A minibinder against a protein-tyrosine-phosphatase

The surface that this binder covered on its target, a protein-tyrosine-phosphatase, was made of loops and parts of helices. It presented two tryptophans, a tyrosine and a leucine among polar and charged side chains. The binder was a chain of 66 residues with three helices.

Target sequence: MKKVCFVCLGNICRSPMAEFVMKSLTDELEIESRATSGWEHGHPIHEGTQGILKQYGIAYDVKKDSTKMSSDDFEYFDVIIGMDASNVENLKAMSDPKYHNKIVQFAEESVPDPWYTGDFEDTYQRVLSGCQEWVKKLT

Starting binder sequence: QSLAERIVERMFYEMAKDGSVRSQSALKRLAKENGVPVKEMHAYMKANENKLEELYQRTKAQVEAQ

Backbone model:
């Protein structure tokens, strides 16, 4: 079973949304999410992301909290997917070069951070579209 | 150290001291107290994510040493 990790800055908005959207599309993958930063460590999924998941009937773990990407995580996951270009750059900066070939960007365009934009619906539509493409690639 | 950086540093200090979350309301309050538009704070934070991660870790370490 291929092991997939979605990563964004805080692991409260974009990468948890991708995690649970992806889980709703397939049961053939092990799917988790992490942060590049420690800013939100231990904080729950953002209310905006929870609201979107509820609105679209997507099950999620209400107890999931933000977790910073660890050195063990770089070895454990087969594919590490940054939600934007900055996430990919930061993942490479925080990891041994031997892991760089598994670090990739979620979509051709960076997924906007709704913490700043306030637009969780736009983020959801981009996340859904990208997850549908990733299911095809990984299964 | 710029004014925007001091504002973010204060927010990180409050988070480390109180265990509070990074929130728009805390950022808005601190920005208002210092006469800086919140939109300017957002642009600063987006442009400086790596620098601010270093600032966060340093601030957290200082609080924990108290």
């Amino acid at each position: 079973m291929k092991k997939v990790c979605f990563v964004c800055l805080g692991n409260i908005c974009r990468s948890p949304m991708a995690e649970f959207v992806m889980k709703s599309l397939t049961d053939e993958l092990e799917i988790e999410s992490r942060a590049t930063s420690g800013w939100e460590h231990g904080h729950p999924i953002h209310e905006g992301t929870q609201g979107i998941l509820k609105q679209y009937g997507i099950a999620y773990d209400v107890k999931k909290d933000s977790t910073k990407m660890s050195s063990d995580d770089f070895e454990y996951f087969d594919v590490i997917i940054g939600m934007d270009a900055s996430n990919v750059e930061n993942l490479k900066a925080m990891s041994d070069p031997k892991y760089h070939n598994k670090i990739v960007q979620f979509a051709e365009e960076s997924v906007p951070d709704p913490w700043y934009t306030g637009d969780f619906e736009d983020t959801y539509q981009r996340v859904l579209s990208g997850c549908q493409e990733w299911v095809k690639k990984l299964t | 150290q710029s004014l925007a950086e001091r504002i973010v540093e204060r927010m990180f200090y409050e988070m480390a001291k109180d265990g509070s979350v990074r929130s728009q309301s805390a950022l808005k309050r601190l920005a208002k107290e210092n006469g800086v538009p919140v939109k300017e704070m957002h642009a600063y934070m987006k442009a400086n994510e790596n620098k601010l991660e270093e600032l966060y870790q340093r601030t957290k370490a200082q609080v924990e040493a108290q």

Every structure and effect described here came from computed predictions and their comparison, and none was measured. Each mutant was made from the running best, initially the starting design, and judged against it.

The first mutant changed leucine 52 to serine in the binder's third helix, where the leucine had rested against target Trp39. The model estimated that the substitution greatly diminished binding. The mutant could not be placed reliably on the target, probably because a small hydroxyl side chain could not replace the leucine's nonpolar contact with the indole ring.

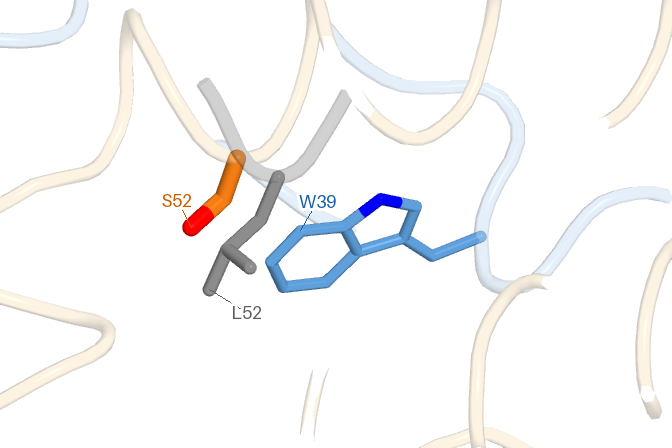
Leucine 52 to serine beside target Trp39, with the old side chain in gray, the new one in orange and the target in blue. These views use one predicted model apiece and draw its polar contacts as dashes; a bond that most other predictions lack is treated as absent in the text.

Further along that helix, glutamine 57, which only grazed target Gly38, was changed to threonine. The mutant was predicted to be on par with the running best. Threonine made no lasting contact with the target, suggesting that the glutamine's light touch had contributed little.

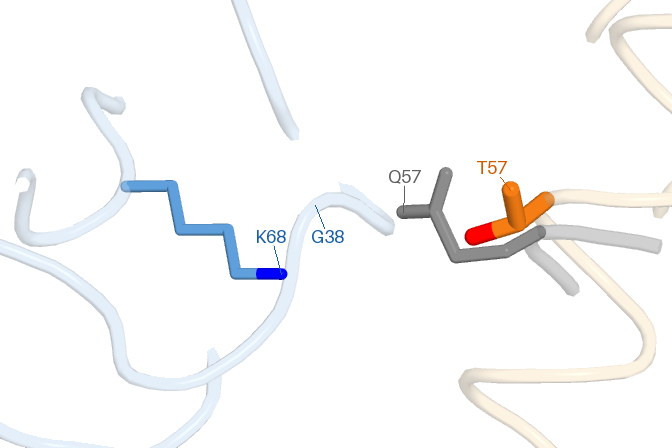
Glutamine 57 to threonine, with target Gly38 and Lys68.

Changing glutamine 57 to asparagine shortened the same side chain beside target Gly38. As modelled, this left the binder about equally potent. The asparagine brushed target Lys68, while binder Met45 moved from target Trp39 to Trp115 and other contacts shifted, with gains and losses apparently cancelling.

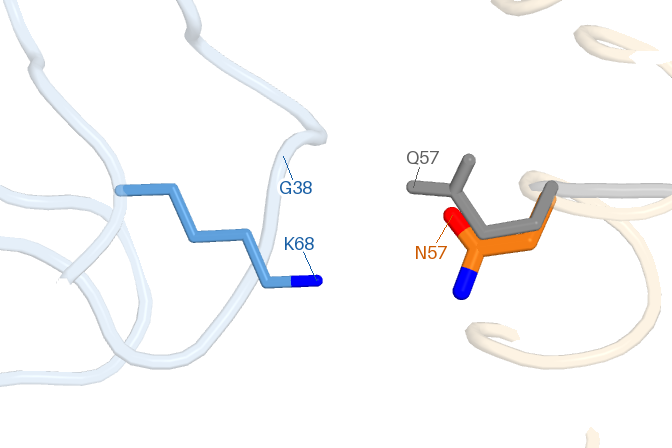
Glutamine 57 to asparagine, with target Gly38 and Lys68.

Alanine 4 to proline, in the first helix, was combined with glutamate 54 to lysine, in the third. Neither original residue had a steady hold on the target. The pair yielded a binder computed to be roughly equivalent to the running best. The new residues also stayed off the interface, which may explain why a helix breaker and a charge reversal were tolerated.

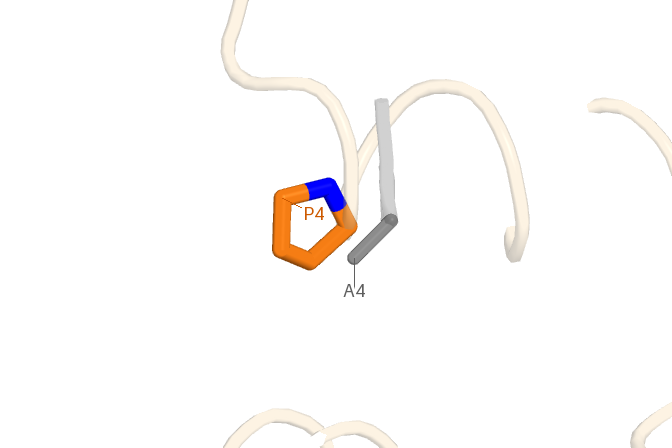
Alanine 4 to proline, with no target residue near enough to draw.

Serine 20 to glutamine and glutamine 24 to methionine came together. The serine, in the loop after the first helix, grazed target His43, while the glutamine, in the second helix, lay against target Trp115 and hydrogen-bonded to its backbone. The pair amounted to a large downgrade in predicted binding. No dependable binding arrangement emerged. Methionine lacked the amide needed for the backbone bond, a plausible cause, although this mutant could not separate the two substitutions.

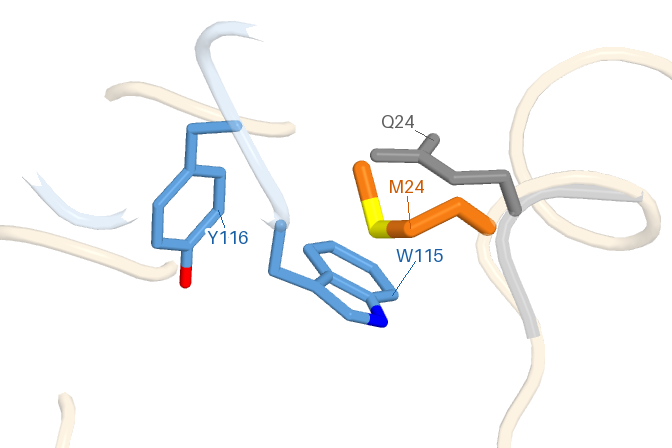
Glutamine 24 to methionine, overlaid on the earlier pose, with target Trp115 and Tyr116.

Serine 20 to glutamine was then made alone, again replacing the light contact with target His43. It rendered the binder less sticky in the prediction, and its position on the target became uncertain. So faint a contact did not explain the loss. The drop was smaller than for the pair, suggesting that the methionine had done additional harm.

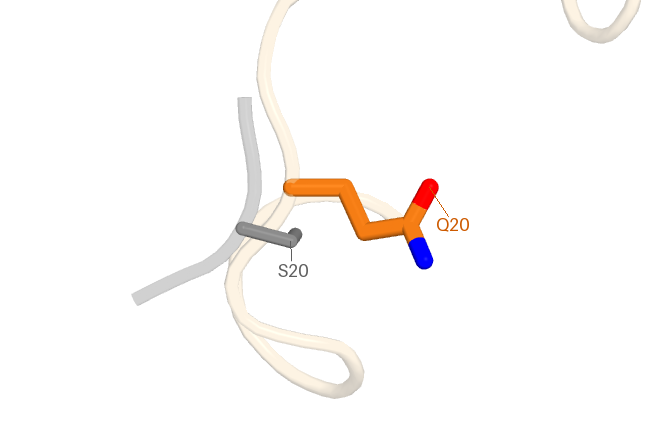
Serine 20 to glutamine, with no target residue near enough to draw.

In the second helix, serine 23, which just reached target Trp115, was changed to phenylalanine. The model estimated that binding was essentially unchanged. The ring settled against target Trp39, Glu40 and Trp115, but binder Arg22 left both tryptophans for target His43, and binder Glu49 came close to the like charge of target Asp113. The phenylalanine seemed mostly to take over existing contacts.

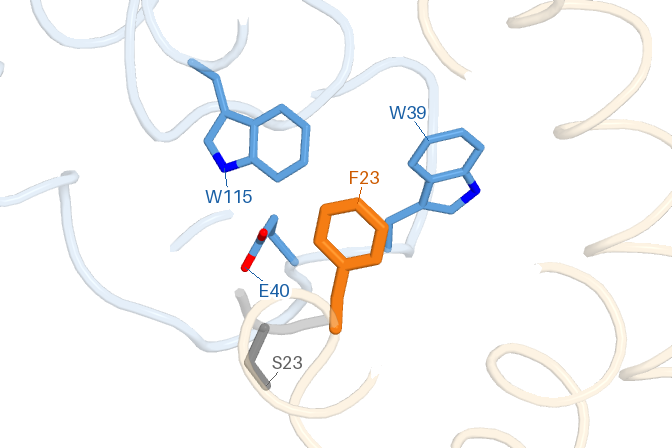
Serine 23 to phenylalanine, with the old binder overlaid on the new pose beside target Trp39, Glu40 and Trp115.

Glutamine 24 to isoleucine was paired with asparagine 50 to threonine. The glutamine had bonded to the backbone of target Trp115, and the asparagine, in the third helix, to target Asn90. The prediction was a far poorer binder than the running best, with no well-defined placement. Replacing both amides with short, branched side chains probably disrupted these hydrogen bonds, but the share of each was unknown.

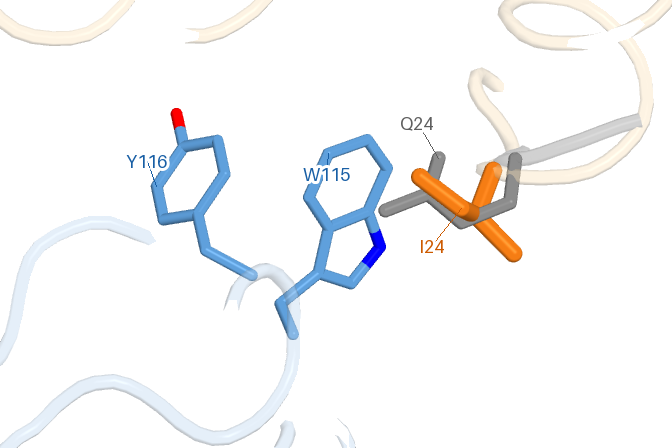
Glutamine 24 to isoleucine, overlaid on the earlier pose, with target Trp115 and Tyr116.

Glutamine 24 to phenylalanine was made with tyrosine 56 to asparagine. The glutamine had held target Trp115, and the tyrosine, in the third helix, had covered target Gly38 and Trp39. These substitutions were expected to render the binder much less potent. The model found no convincing complex, perhaps because contacts at both tryptophans were disturbed at once.

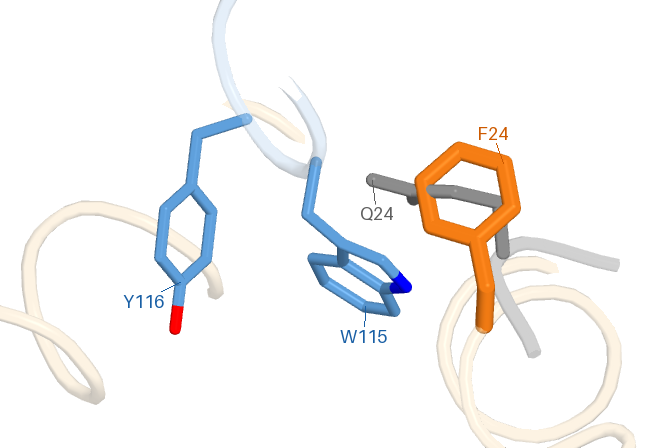
Glutamine 24 to phenylalanine, overlaid on the earlier pose, with target Trp115 and Tyr116.

Leucine 52 to glutamine revisited the position resting on target Trp39. It yielded a looser binder in the calculation, again without a reliable placement. The loss was milder than with serine, possibly because glutamine retained more of the leucine's bulk, but both results pointed to a need for a nonpolar side chain.

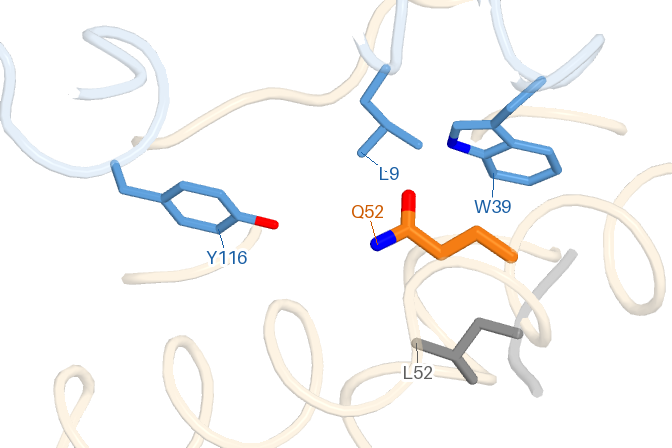
Leucine 52 to glutamine, with target Leu9, Trp39 and Tyr116.

In the binder's loop, serine 20 to glutamine was joined by arginine 22 to methionine. The serine had grazed target His43, and the arginine had lain against target Trp39 and Trp115 while forming a salt bridge with target Glu40. The pair could be regarded as neutral for predicted binding. The glutamine made no steady contact, and the methionine kept both tryptophans, suggesting that the salt bridge was dispensable. The contacts did not reveal why the glutamine was tolerated here but not alone.

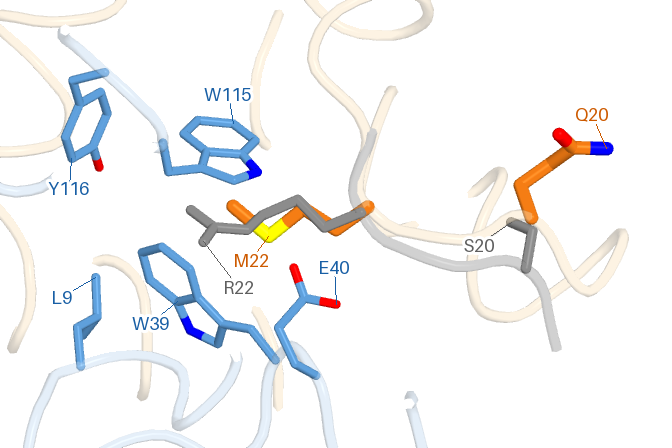
Arginine 22 to methionine and serine 20 to glutamine, with target residues including Trp39, Glu40 and Trp115.

Glutamine 24 to methionine, at the contact with target Trp115, was next combined with glutamate 53 to glutamine. This third-helix glutamate had touched target Ser37, hydrogen-bonded to target Trp39 and the Gly38 backbone, and formed a salt bridge with target Lys68. The substitutions made the modelled binder far less sticky. It had no trustworthy position on the target, and the lost amide, the lost charge or both could have been responsible.

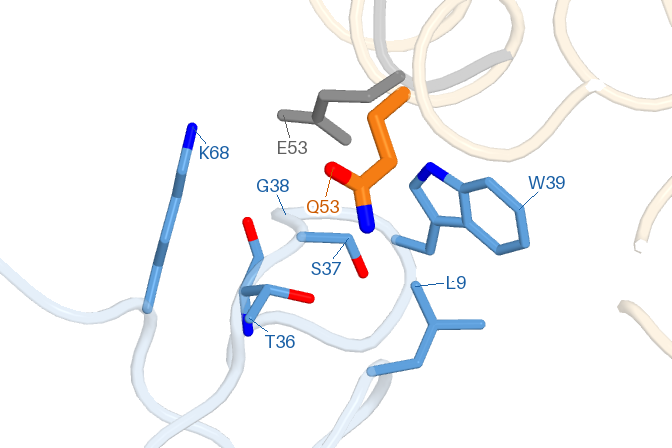
Glutamate 53 to glutamine, overlaid on the earlier pose, with target residues including Ser37, Gly38, Trp39 and Lys68.

With the starting design still the running best, glutamine 57 to glutamate placed a charge at the position that grazed target Gly38. The model estimated that this greatly boosted binding, and the mutant became the running best. The glutamate only brushed target Lys68, but since uncharged threonine and asparagine had changed little, attraction to the lysine was a likely contributor. Elsewhere, binder Ser23 gained hydrogen bonds to target Glu40 and Trp115, and binder Met45 reached that tryptophan. Binder Arg22 lost its contact with target Trp39 and its salt bridge to Glu40, and binder Val21 eased away from target His43. Some of the benefit may have come from this wider resettling.

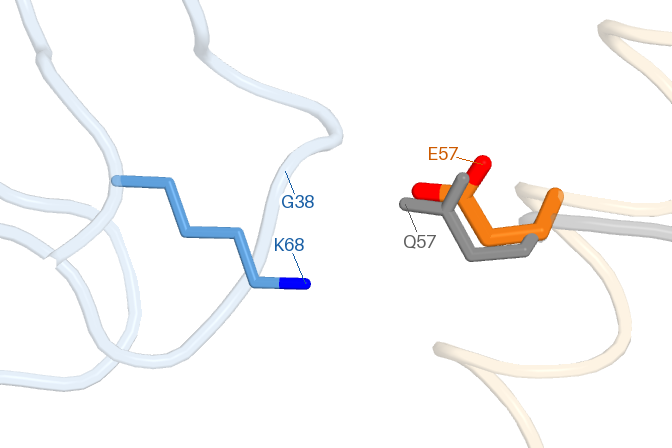
Glutamine 57 to glutamate, with target Gly38 and Lys68.

On that background, valine 21 to proline and arginine 22 to aspartate altered the loop. The valine lightly touched target His43, while the arginine now lay against that histidine and formed a salt bridge with target Glu47. The mutant was predicted to be a poorer binder than the running best. Proline kept the light touch, but aspartate made no steady contact, and a new salt bridge from binder Glu57 to target Lys68 did not compensate. Repulsion from target Glu47 or a stiffer loop may have been the cause.

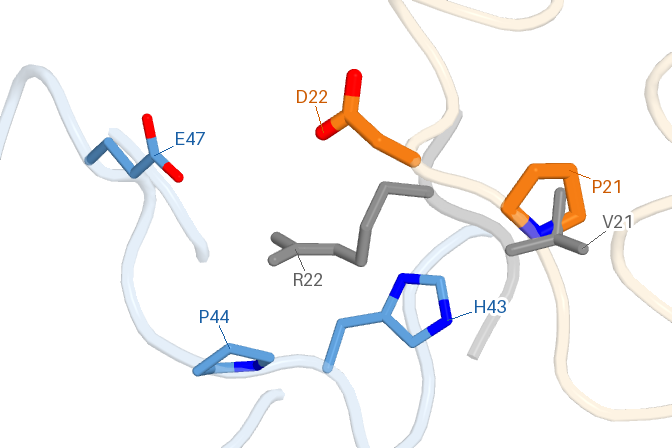
Valine 21 to proline and arginine 22 to aspartate, with target His43, Pro44 and Glu47.

Arginine 22 to alanine was combined with glutamate 53 to leucine. The arginine had engaged target His43 and Glu47, and the glutamate target Ser37 and Lys68. The pair was expected to leave the binder much less potent. Alanine only skimmed target Glu40 and Trp115, and leucine lay against target Ser37 and Trp39. Nonpolar contact apparently could not make up for the lost salt bridges, though neither substitution was tested alone.

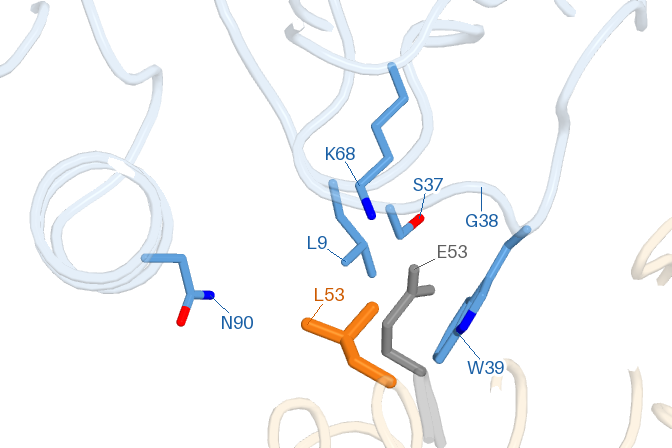
Glutamate 53 to leucine, with target residues including Ser37, Trp39 and Lys68.

Histidine 42 to leucine and threonine 59 to valine both fell in the third helix. The histidine had rested on target Trp115 and Tyr116, whereas the threonine had no regular partner on the target. Together they yielded a tighter predicted binder, and both were carried forward in the running best. Leucine met the same two rings and valine stayed off the interface. A wholly nonpolar side chain may have suited this aromatic patch better than imidazole, but an effect of the valine on the binder itself could not be excluded.

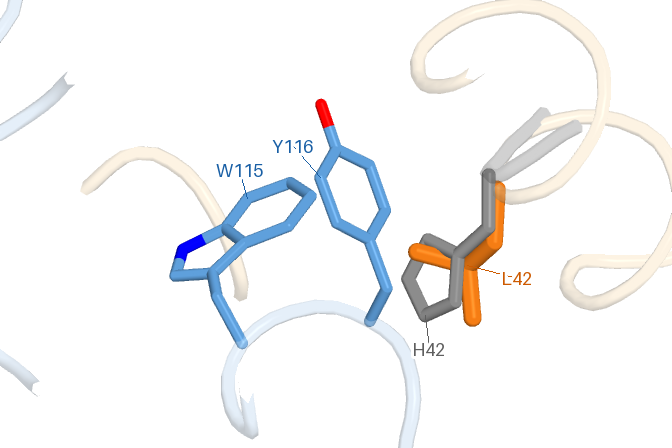
Histidine 42 to leucine, with target Trp115 and Tyr116.

Methionine 15 to isoleucine, in the first helix, came with lysine 46 to valine, in the third. The methionine had skimmed target Trp39, Glu40 and His43, and the lysine had lain along target Tyr116. This was a downgrade in computed binding. Isoleucine grazed only the tryptophan, and valine still met the tyrosine. Binder Met45 lost target Trp39, binder Glu49 exchanged target Tyr116 for Ser86, and binder Glu53 bonded to the target Gly38 backbone. The shorter, branched residues may have shifted the binder on the aromatic rings.

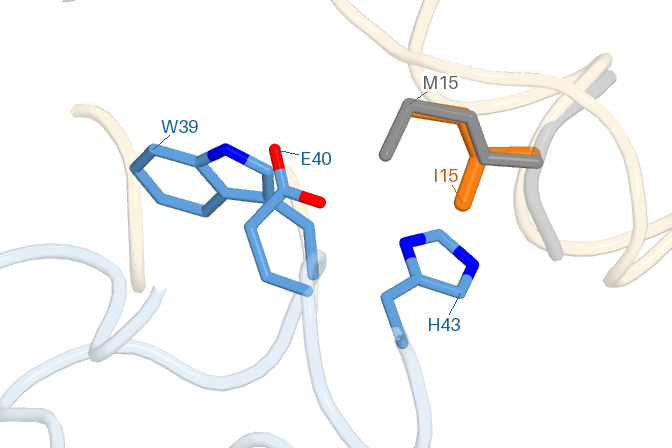
Methionine 15 to isoleucine, with target Trp39, Glu40 and His43.

Glutamate 49 to tyrosine replaced a third-helix residue that touched target Leu9 and Tyr116, hydrogen-bonded to the latter, and sat near the negative charge of target Asp113. The substitution rendered the binder far less sticky in the model. The new ring met target Leu9 and Trp39 and bonded to target Thr36, but the links to Tyr116 were gone. That loss, or the added bulk, probably outweighed any relief from charge repulsion.

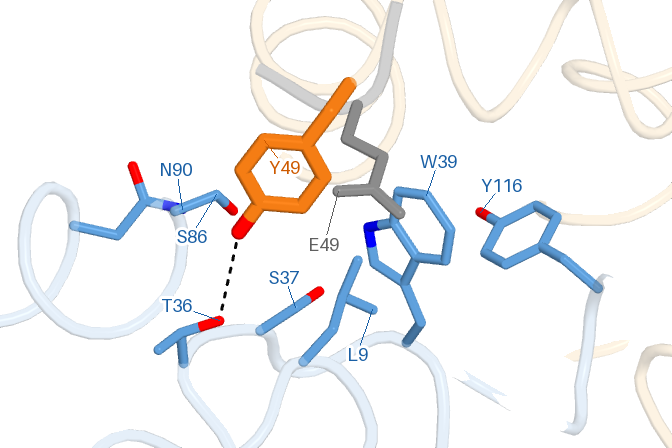
Glutamate 49 to tyrosine, with target residues including Leu9, Thr36, Trp39 and Tyr116.

Leucine 42 to valine was paired with tyrosine 56 to phenylalanine. The leucine had spanned target Trp115 and Tyr116, and the tyrosine had covered target Gly38 and Trp39 while bonding to the glycine's backbone. The model estimated that the pair diminished binding. Valine reached only target Tyr116, phenylalanine kept the ring contacts without the hydrogen bond, and binder Glu49 drew away from target Tyr116 and Asp113. The shorter reach, the missing hydroxyl or both could have accounted for the decline.

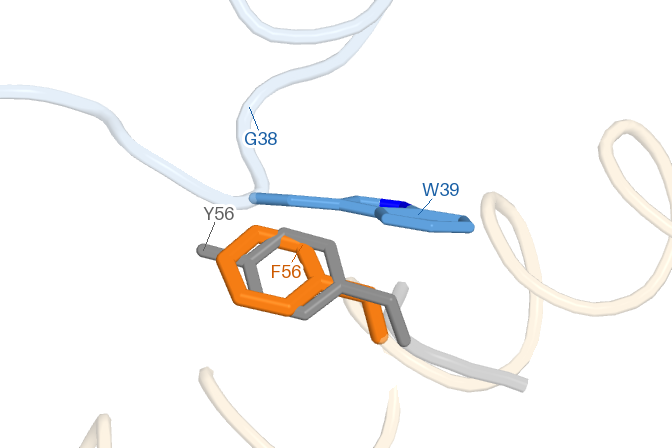
Tyrosine 56 to phenylalanine, with target Gly38 and Trp39.

The best design overall carried glutamine 57 to glutamate, histidine 42 to leucine and threonine 59 to valine. It was predicted to bind far better than the starting design, with a confidently modelled interface.

Final binder sequence: QSLAERIVERMFYEMAKDGSVRSQSALKRLAKENGVPVKEMLAYMKANENKLEELYERVKAQVEAQ

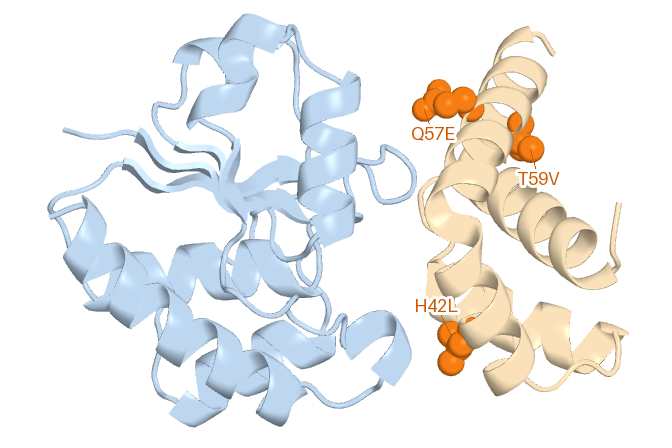
The whole final complex, with the target in pale blue, the binder in pale orange and the side chains that differ from the start as orange spheres.

The predictions favored a binder that covered the target's aromatic rings with nonpolar side chains of sufficient reach. Binder Phe12, Met45, Leu52 and Tyr56 gathered on target Trp39, while binder Leu27, Leu42, Met45 and Lys46 covered the patch formed by target Trp115 and Tyr116. Around these, the favored design held hydrogen bonds from binder Ser23 to target Glu40 and Trp115, from binder Gln24 to target His46 and the Trp115 backbone, from binder Glu49 to target Tyr116, from binder Glu53 to target Ser37, and from binder Tyr56 to the target Gly38 backbone. The clearest single gain came from a glutamate at binder position 57, which formed a salt bridge with target Lys68 in the final model.

The predictions disfavored polar residues at binder position 52, tyrosine at 49 and glutamine on its own at 20. With less certainty, because the evidence came from paired substitutions, they also argued against replacing binder Gln24, Glu53 or Tyr56, putting aspartate or alanine at 22, or shortening the side chains at 15, 42 and 46.